Interviewer: The target is a DUF6634 family protein from Alphaproteobacteria, or possibly one domain of it.

Its sequence is: MHAAVSLRAFIELHLTAFRAVIAGPDPEGTDMDAPRLEEWTPVLSGAQLSLAGNVEGHPALGKTQIVTSPLIHVSEGDQWARTLSRWYRLGAPHATDTGNAFPEAAIAGYCEVLAPDVLSVPLRFAKRLTGKRPDRMAEQAFKLGFDDLVPALTMVARTWPRSGGEKDDIYQCHRQK

The starting minibinder is: MTVPEIRKKSKEVVYDEEKTQELAREIIERMDEVSEEDEELLDELADALFNIGFLRSYYLAKQ

Co-folded model of the target and the binder:
């Protein structure tokens, strides 16, 4: 009972965040006060895809280093990220992210220094993962018997915006929808 | 390691955060080694990684 209720709430939180992604950030309205994340990099924390970085203007935390709630979407041009809880304005990625011969390996080492249970994820893979997240969540809702959630999740997946990682097109092609 | 073997191991390690994280690292490393033209394998690896995260969420919600 507890697990089913908790998992349903988890999926419903995703659906809320998915709809926010479809709507996009509103920098002059509802997202005017969105916090800014600097020196950011995608990570796996507890096997959940998230962002690590230096946050400013977080309503609860102010200015500090964080690992966000699960990452849902990175907007085209890498200017905004939606997590399960909120939009973030994105500043510069972590300094070892670009320009290195093997940037993914450098990011992996960087994230292990941040915390022992945090692993770096190359941005291109993070975008592949977020691009498929609505589809995979719909599949989980179906498997768990939350049939009433499946149509909304499927509609989100059908209309999911691009992150600018060209690999997402191939997933869409395989689905035909 | 094949994708079916990864999925089986995900269930075996779900109770151990460190082992779960190590399996996730192996998947990321595999994705980095796979040709970008092998879209089906990349999709299967991405799905396996998603499933690991979802299984951990399920396990933690049951505690």

What is the site like?

Designer: It is largely helical. The target offers basic residues, including Arg128, Lys132 and Arg136, alongside hydrophobic ones such as Phe10, Leu44 and Phe125. Every structure and outcome here is a prediction, with nothing measured.

Interviewer: Call the best design so far the parent sequence. Would the binder mutations L42V and D43L be expected to raise or lower binding?

Designer: Lower it sharply, most likely. Binder Leu42 rests against target Arg128, and binder Asp43 forms salt bridges with target Lys132 and Arg136. The variant has no reliable pose, so lost packing and charge pairing are only plausible causes.

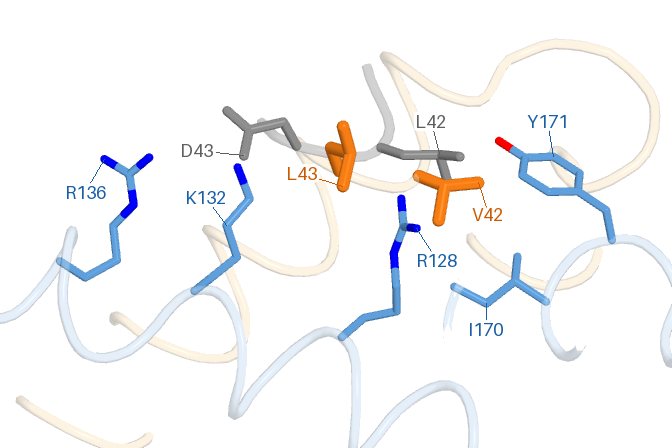
D43L and L42V, with old side chains gray, new ones orange, and target residues including Arg128, Lys132 and Arg136 blue. Each close-up shows one of several predicted models, with close polar atoms joined by dashes; some don't hold up in repeat predictions, and the text doesn't count them.

Interviewer: Does R25M with F54Y strengthen the binder's hold?

Designer: No, predicted binding gets much weaker, and the binder cannot be placed confidently. Its Arg25 normally lies against target Leu119, and its Phe54 among target Leu7, Phe10, Met137, Gln140 and Leu144. A hydroxyl may suit that mostly oily pocket poorly, though either mutation could be responsible.

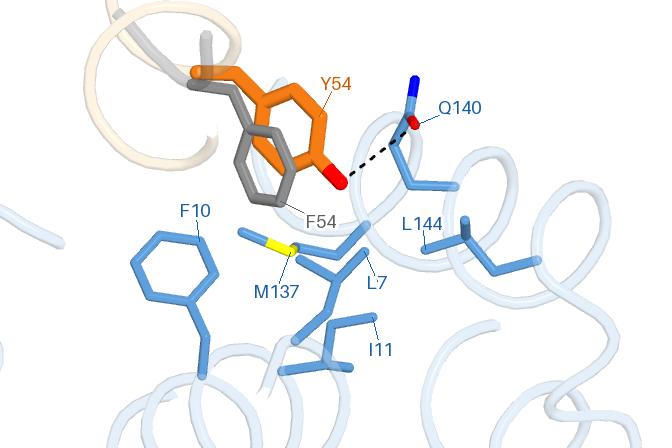
F54Y beside target Leu7, Phe10, Met137 and Leu144.

Interviewer: Would E39I with Y58L count as affinity maturation?

Designer: No, it erodes predicted affinity. Binder residue 39 trades salt bridges with target Arg128 and Lys167 for packing against Lys167 and Tyr171. Binder Leu58 only grazes target Leu7, where tyrosine packs. The pose also shifts, which blurs the cause.

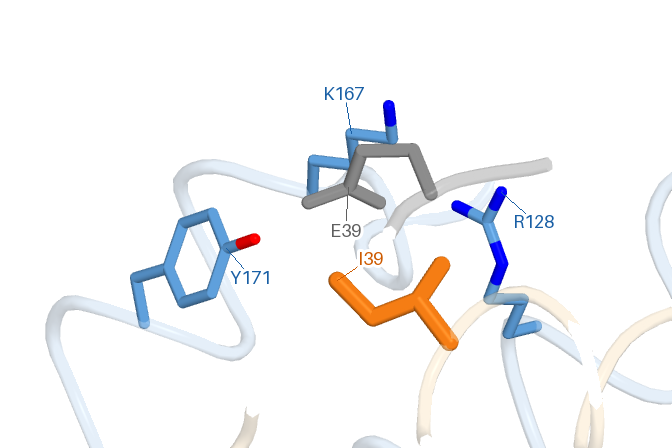
E39I near target Arg128, Lys167 and Tyr171, with the old binder overlaid on the new pose.

Interviewer: True or false: D43N with G53N would favor binding.

Designer: False; it is predicted to disfavor binding. Binder Asn43 replaces its salt bridges with a hydrogen bond to target Arg128. Binder Gly53 has a backbone hydrogen bond to target Gln48, whereas asparagine bonds to target Arg133 and the Ala47 backbone. These neutral contacts may not repay the lost charge.

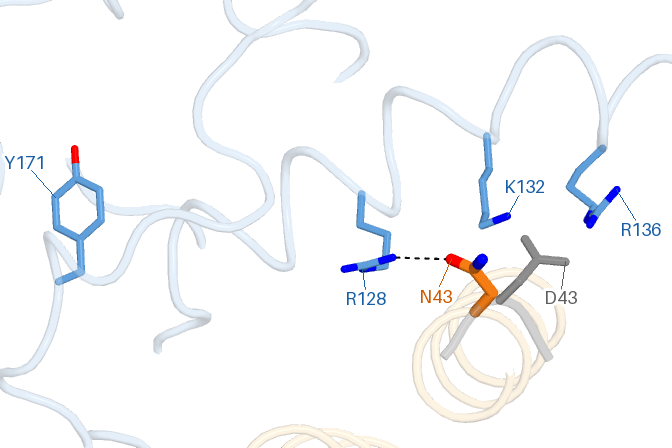
D43N beside target Arg128, Lys132 and Arg136.

Interviewer: Your verdict on E40Q with R56K: tighter, looser or the same?

Designer: Far looser, by prediction. Binder residue 40 has no lasting contact either way, and residue 56 only brushes the target's Gly46 loop. Elsewhere, binder Gly53 loses its bond to target Gln48, and binder Phe54 leaves target Leu144. The mutated residues' own contacts don't explain so large a drop.

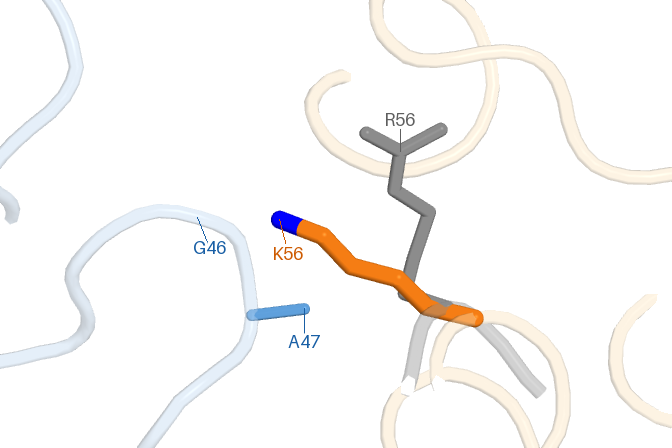
R56K near target Gly46 and Ala47.

Interviewer: How does the design with E36S and E39M compare with the parent sequence?

Designer: It is predicted to bind much more weakly. Binder loop residue 36 loses only faint contacts. Binder Met39 lies against target Arg128 and Ile170 without glutamate's salt bridges, and the pose moves. Both hydrophobic replacements at 39 accompany losses, suggesting that its charge matters.

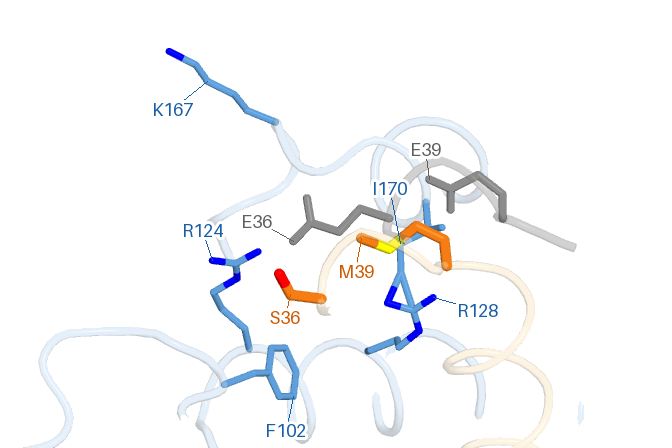
E39M and E36S near target Arg124, Arg128, Lys167 and Ile170.

Interviewer: Should M31K with N51E raise or lower binding?

Designer: Lower it, most likely. Binder Lys31 keeps methionine's contact with target Phe125 but brings positive charge near target Arg124, which loses its salt bridge to binder Asp32. Repulsion is plausible, although binder residue 51 also loses a faint touch on target Gln140.

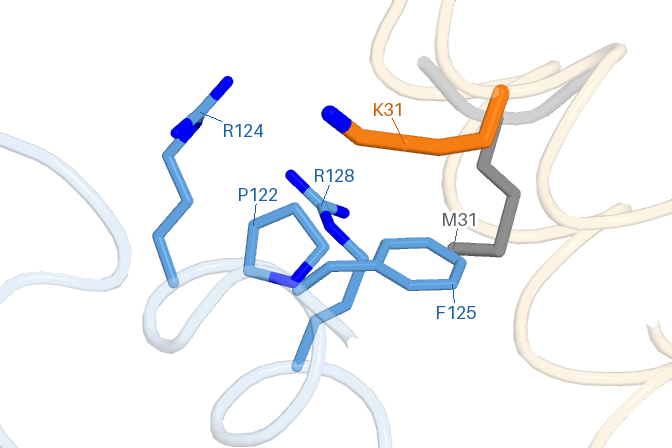
M31K beside target Arg124 and Phe125.

Interviewer: Do R25K and L42I strengthen the hold?

Designer: No, modelled binding gets weaker. Binder Lys25 still meets target Leu119, but binder Ile42 scarcely reaches target Arg128, which also loses contact with binder Ala46. Isoleucine branches closer to the backbone than leucine and may fit this spot less well.

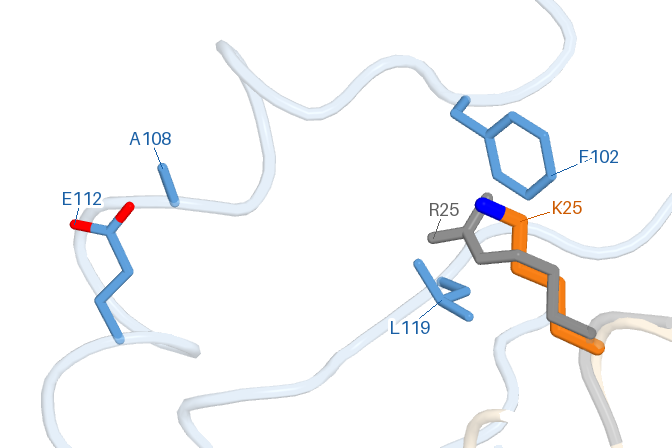
R25K near target Phe102, Glu112 and Leu119.

Interviewer: Would F50Q with R56H mature affinity?

Designer: No, computed affinity falls. Binder Phe50 spreads across target Arg133, Arg136, Met137 and Gln140. Glutamine instead touches target Leu129 and Arg133 and bonds to the Leu129 backbone, perhaps a poor exchange. Binder residue 56 also loses its light contact with the target loop.

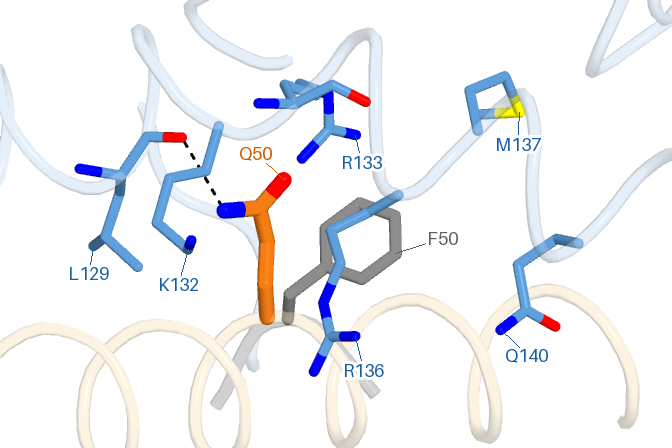
F50Q among target Leu129, Arg133, Arg136 and Met137.

Interviewer: True or false: D32M with F50D would favor binding.

Designer: True, as predicted, and this becomes the parent sequence. Binder Asp50 replaces aromatic packing with salt bridges to target Arg133 and Arg136. Binder Met32 stays against target Phe125, giving up a salt bridge to target Arg124 but removing an acid near target Glu104. Either mutation could supply the gain.

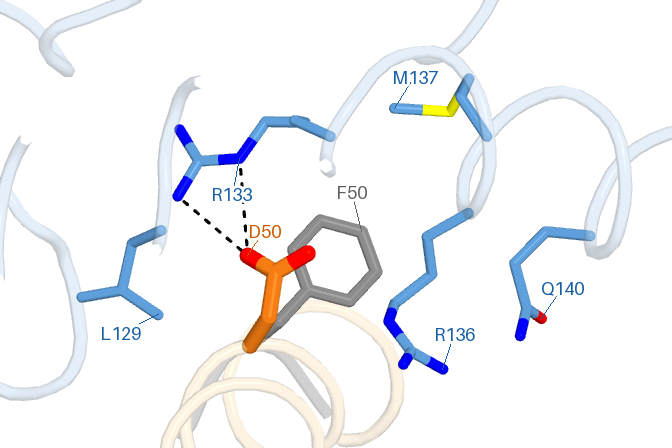
F50D beside target Leu129, Arg133 and Arg136.

Interviewer: Tighter, looser or the same with D50I and Y58E?

Designer: About the same in the prediction, so the parent sequence stays. Binder Ile50 swaps salt bridges for packing along target Leu129, Lys132 and Arg136. Binder Glu58 keeps target Leu7 and a hydrogen bond to Gln140, but loses Phe10 and Leu144. Gains and losses may cancel.

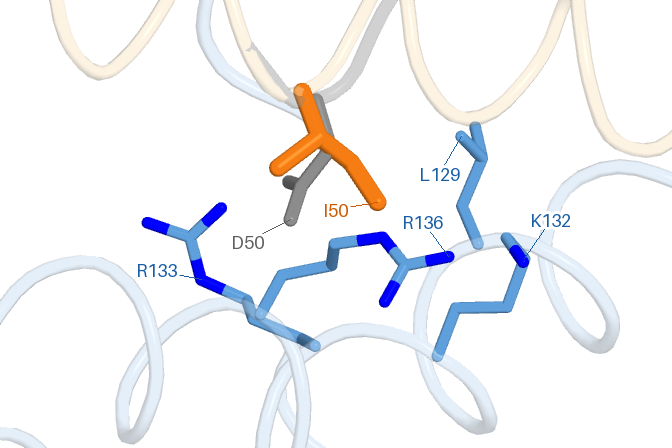
D50I among target Leu129, Lys132, Arg133 and Arg136.

Interviewer: How does the design with L42F and D43T bind?

Designer: Far more weakly than the parent sequence, according to the model. Binder Phe42 reaches target Phe125 as well as Arg128, but binder Thr43 loses aspartate's salt bridges, here to target Arg128 and Lys132. The pose shifts, possibly from added bulk, lost charge or both.

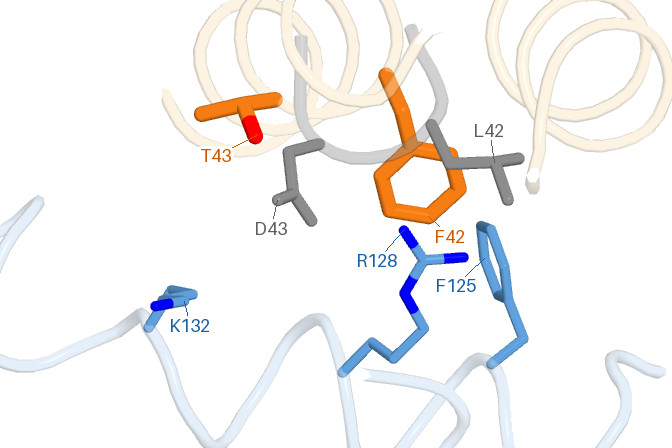
L42F and D43T near target Phe125, Arg128 and Lys132.

Interviewer: Would you expect D47N with Y58E to raise or lower binding?

Designer: Lower it, most likely. Binder Asn47 still touches target Arg136 but cannot form aspartate's salt bridge. Binder Glu58 retains only target Leu7 from tyrosine's broad footprint. Y58E also appears in a design that holds level, which casts suspicion on D47N without isolating it.

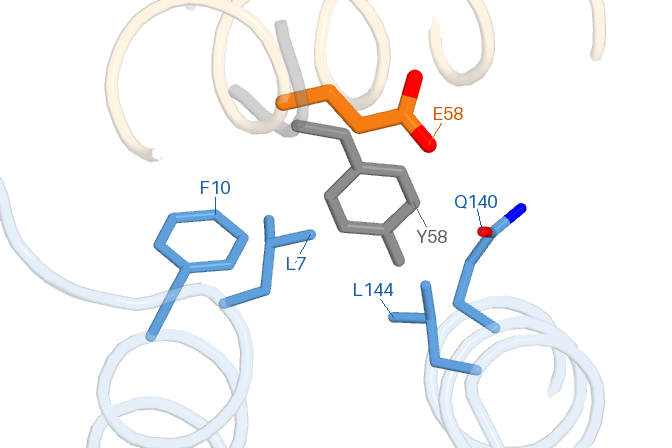
Y58E beside target Leu7, Phe10, Gln140 and Leu144.

Interviewer: Does M32D with S57I strengthen the hold?

Designer: Yes, it strengthens predicted binding, and both mutations carry forward. Binder Asp32 regains its salt bridge with target Arg124. Binder Ile57 packs against target Phe10 and Gln48, where serine meets only Phe10. A larger hydrophobic side chain plausibly suits that aromatic neighbor, but the two effects are not separated.

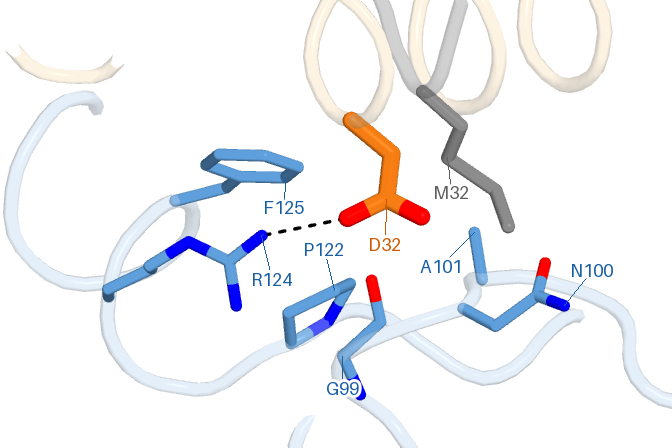
M32D near target Pro122, Arg124 and Phe125.

Interviewer: Are D43P and D47S affinity-maturing?

Designer: No, they severely erode predicted affinity, leaving no dependable pose. In the parent sequence, binder Asp43 pairs with target Arg128, and binder Asp47 with target Lys132 and Arg136. Both charges disappear, and proline may also distort the binder's third helix.

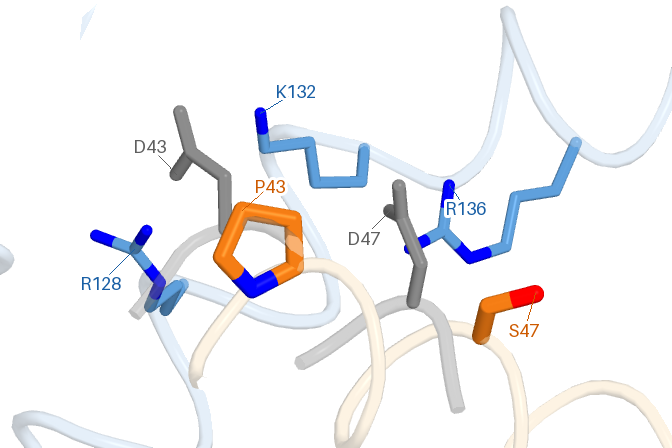
D43P and D47S beside target Arg128, Lys132 and Arg136.

Interviewer: True or false: Q21M with D32S would favor binding.

Designer: False; it is expected to disfavor binding. Binder Gln21 hydrogen-bonds to the target backbone at Leu44, Ala47 and Asp117, while methionine merely packs against the latter two. Binder Ser32 loses target Arg124 and Phe125. New hydrogen bonds from binder Asn51 and Arg56 apparently fail to compensate.

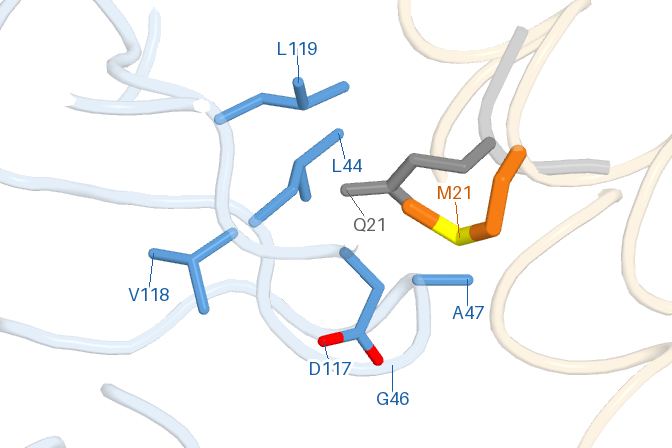
Q21M among target Leu44, Ala47, Asp117 and Leu119.

Interviewer: What is the verdict on D50F with I52L?

Designer: Tighter, by prediction, and both mutations are kept. Binder Phe50 gives up salt bridges to cover target Arg133, Arg136, Met137 and Gln140 again. Binder Leu52 settles against target Ala47, which isoleucine hardly reaches, and binder Ala24 joins it there. Broader packing may explain the pair's advantage.

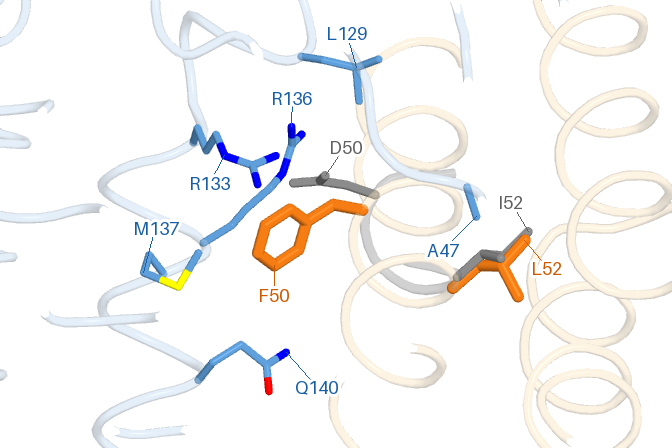
D50F and I52L near target Ala47, Arg133, Arg136 and Met137.

Interviewer: How does the design with D47P and L49A compare?

Designer: It is modelled to bind much more weakly, with no trustworthy pose. The binder loses Asp47, which pairs with target Arg136, and Leu49, which lies against target Leu44 and Leu129. Proline may disrupt the helix, while alanine probably leaves a hydrophobic gap.

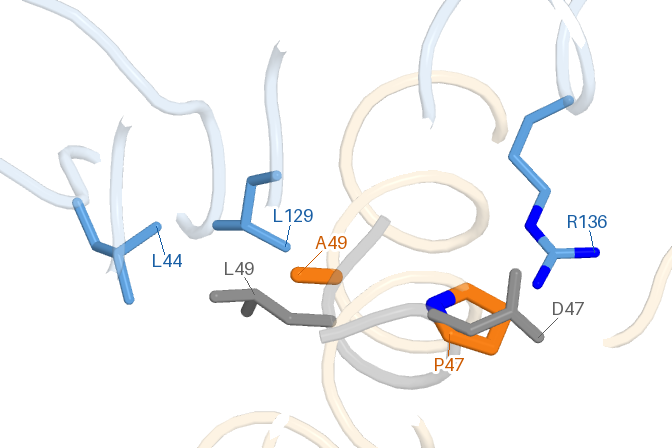
L49A and D47P beside target Leu44, Leu129 and Arg136.

Interviewer: Which design is best overall?

Designer: The one that adds D50F and I52L, with this sequence: MTVPEIRKKSKEVVYDEEKTQELAREIIERMDEVSEEDEELLDELADALFNLGFLRIYYLAKQ

Its predicted binding is far better than the start's, and its interface is confidently modelled. Binder positions 32 and 50 return to their starting residues, so the net gain belongs to I52L and S57I together.

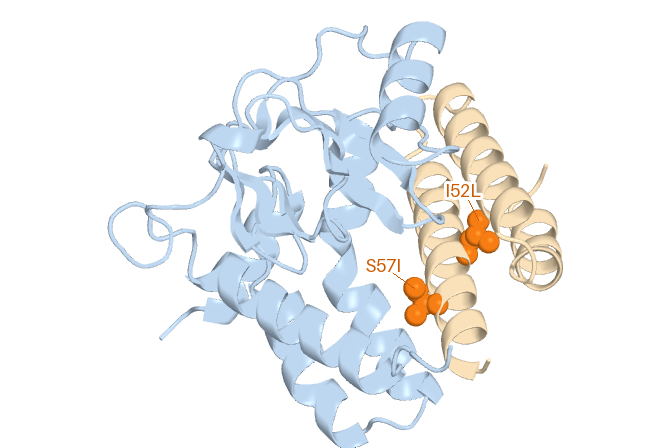
The final complex, with the target pale blue, the binder pale orange, and the I52L and S57I side chains as orange spheres.

Interviewer: So what does this target want from a binder?

Designer: The predictions favor acids at binder positions 39, 43 and 47, facing target Arg128, Lys132 and Arg136. On that same helix, they favor hydrophobic packing from Leu42, Leu49, Leu52, Phe54, Ile57 and Tyr58. Position 50 is more flexible: phenylalanine is in the best design, but aspartate and isoleucine also appear in competitive ones.

On the binder's second helix, they favor Gln21 for hydrogen bonding to the target backbone, and Ile28 and Met31 against target Phe125. Binder Asp32 pairs with target Arg124, though methionine is tolerated there.

Because the mutations come in pairs, individual cautions are inferences. The predictions argue against neutralizing the third helix's contacting acids, putting proline in that helix, reshaping Leu42, shrinking Leu49, adding a hydroxyl to Phe54, or placing positive charge beside target Arg124.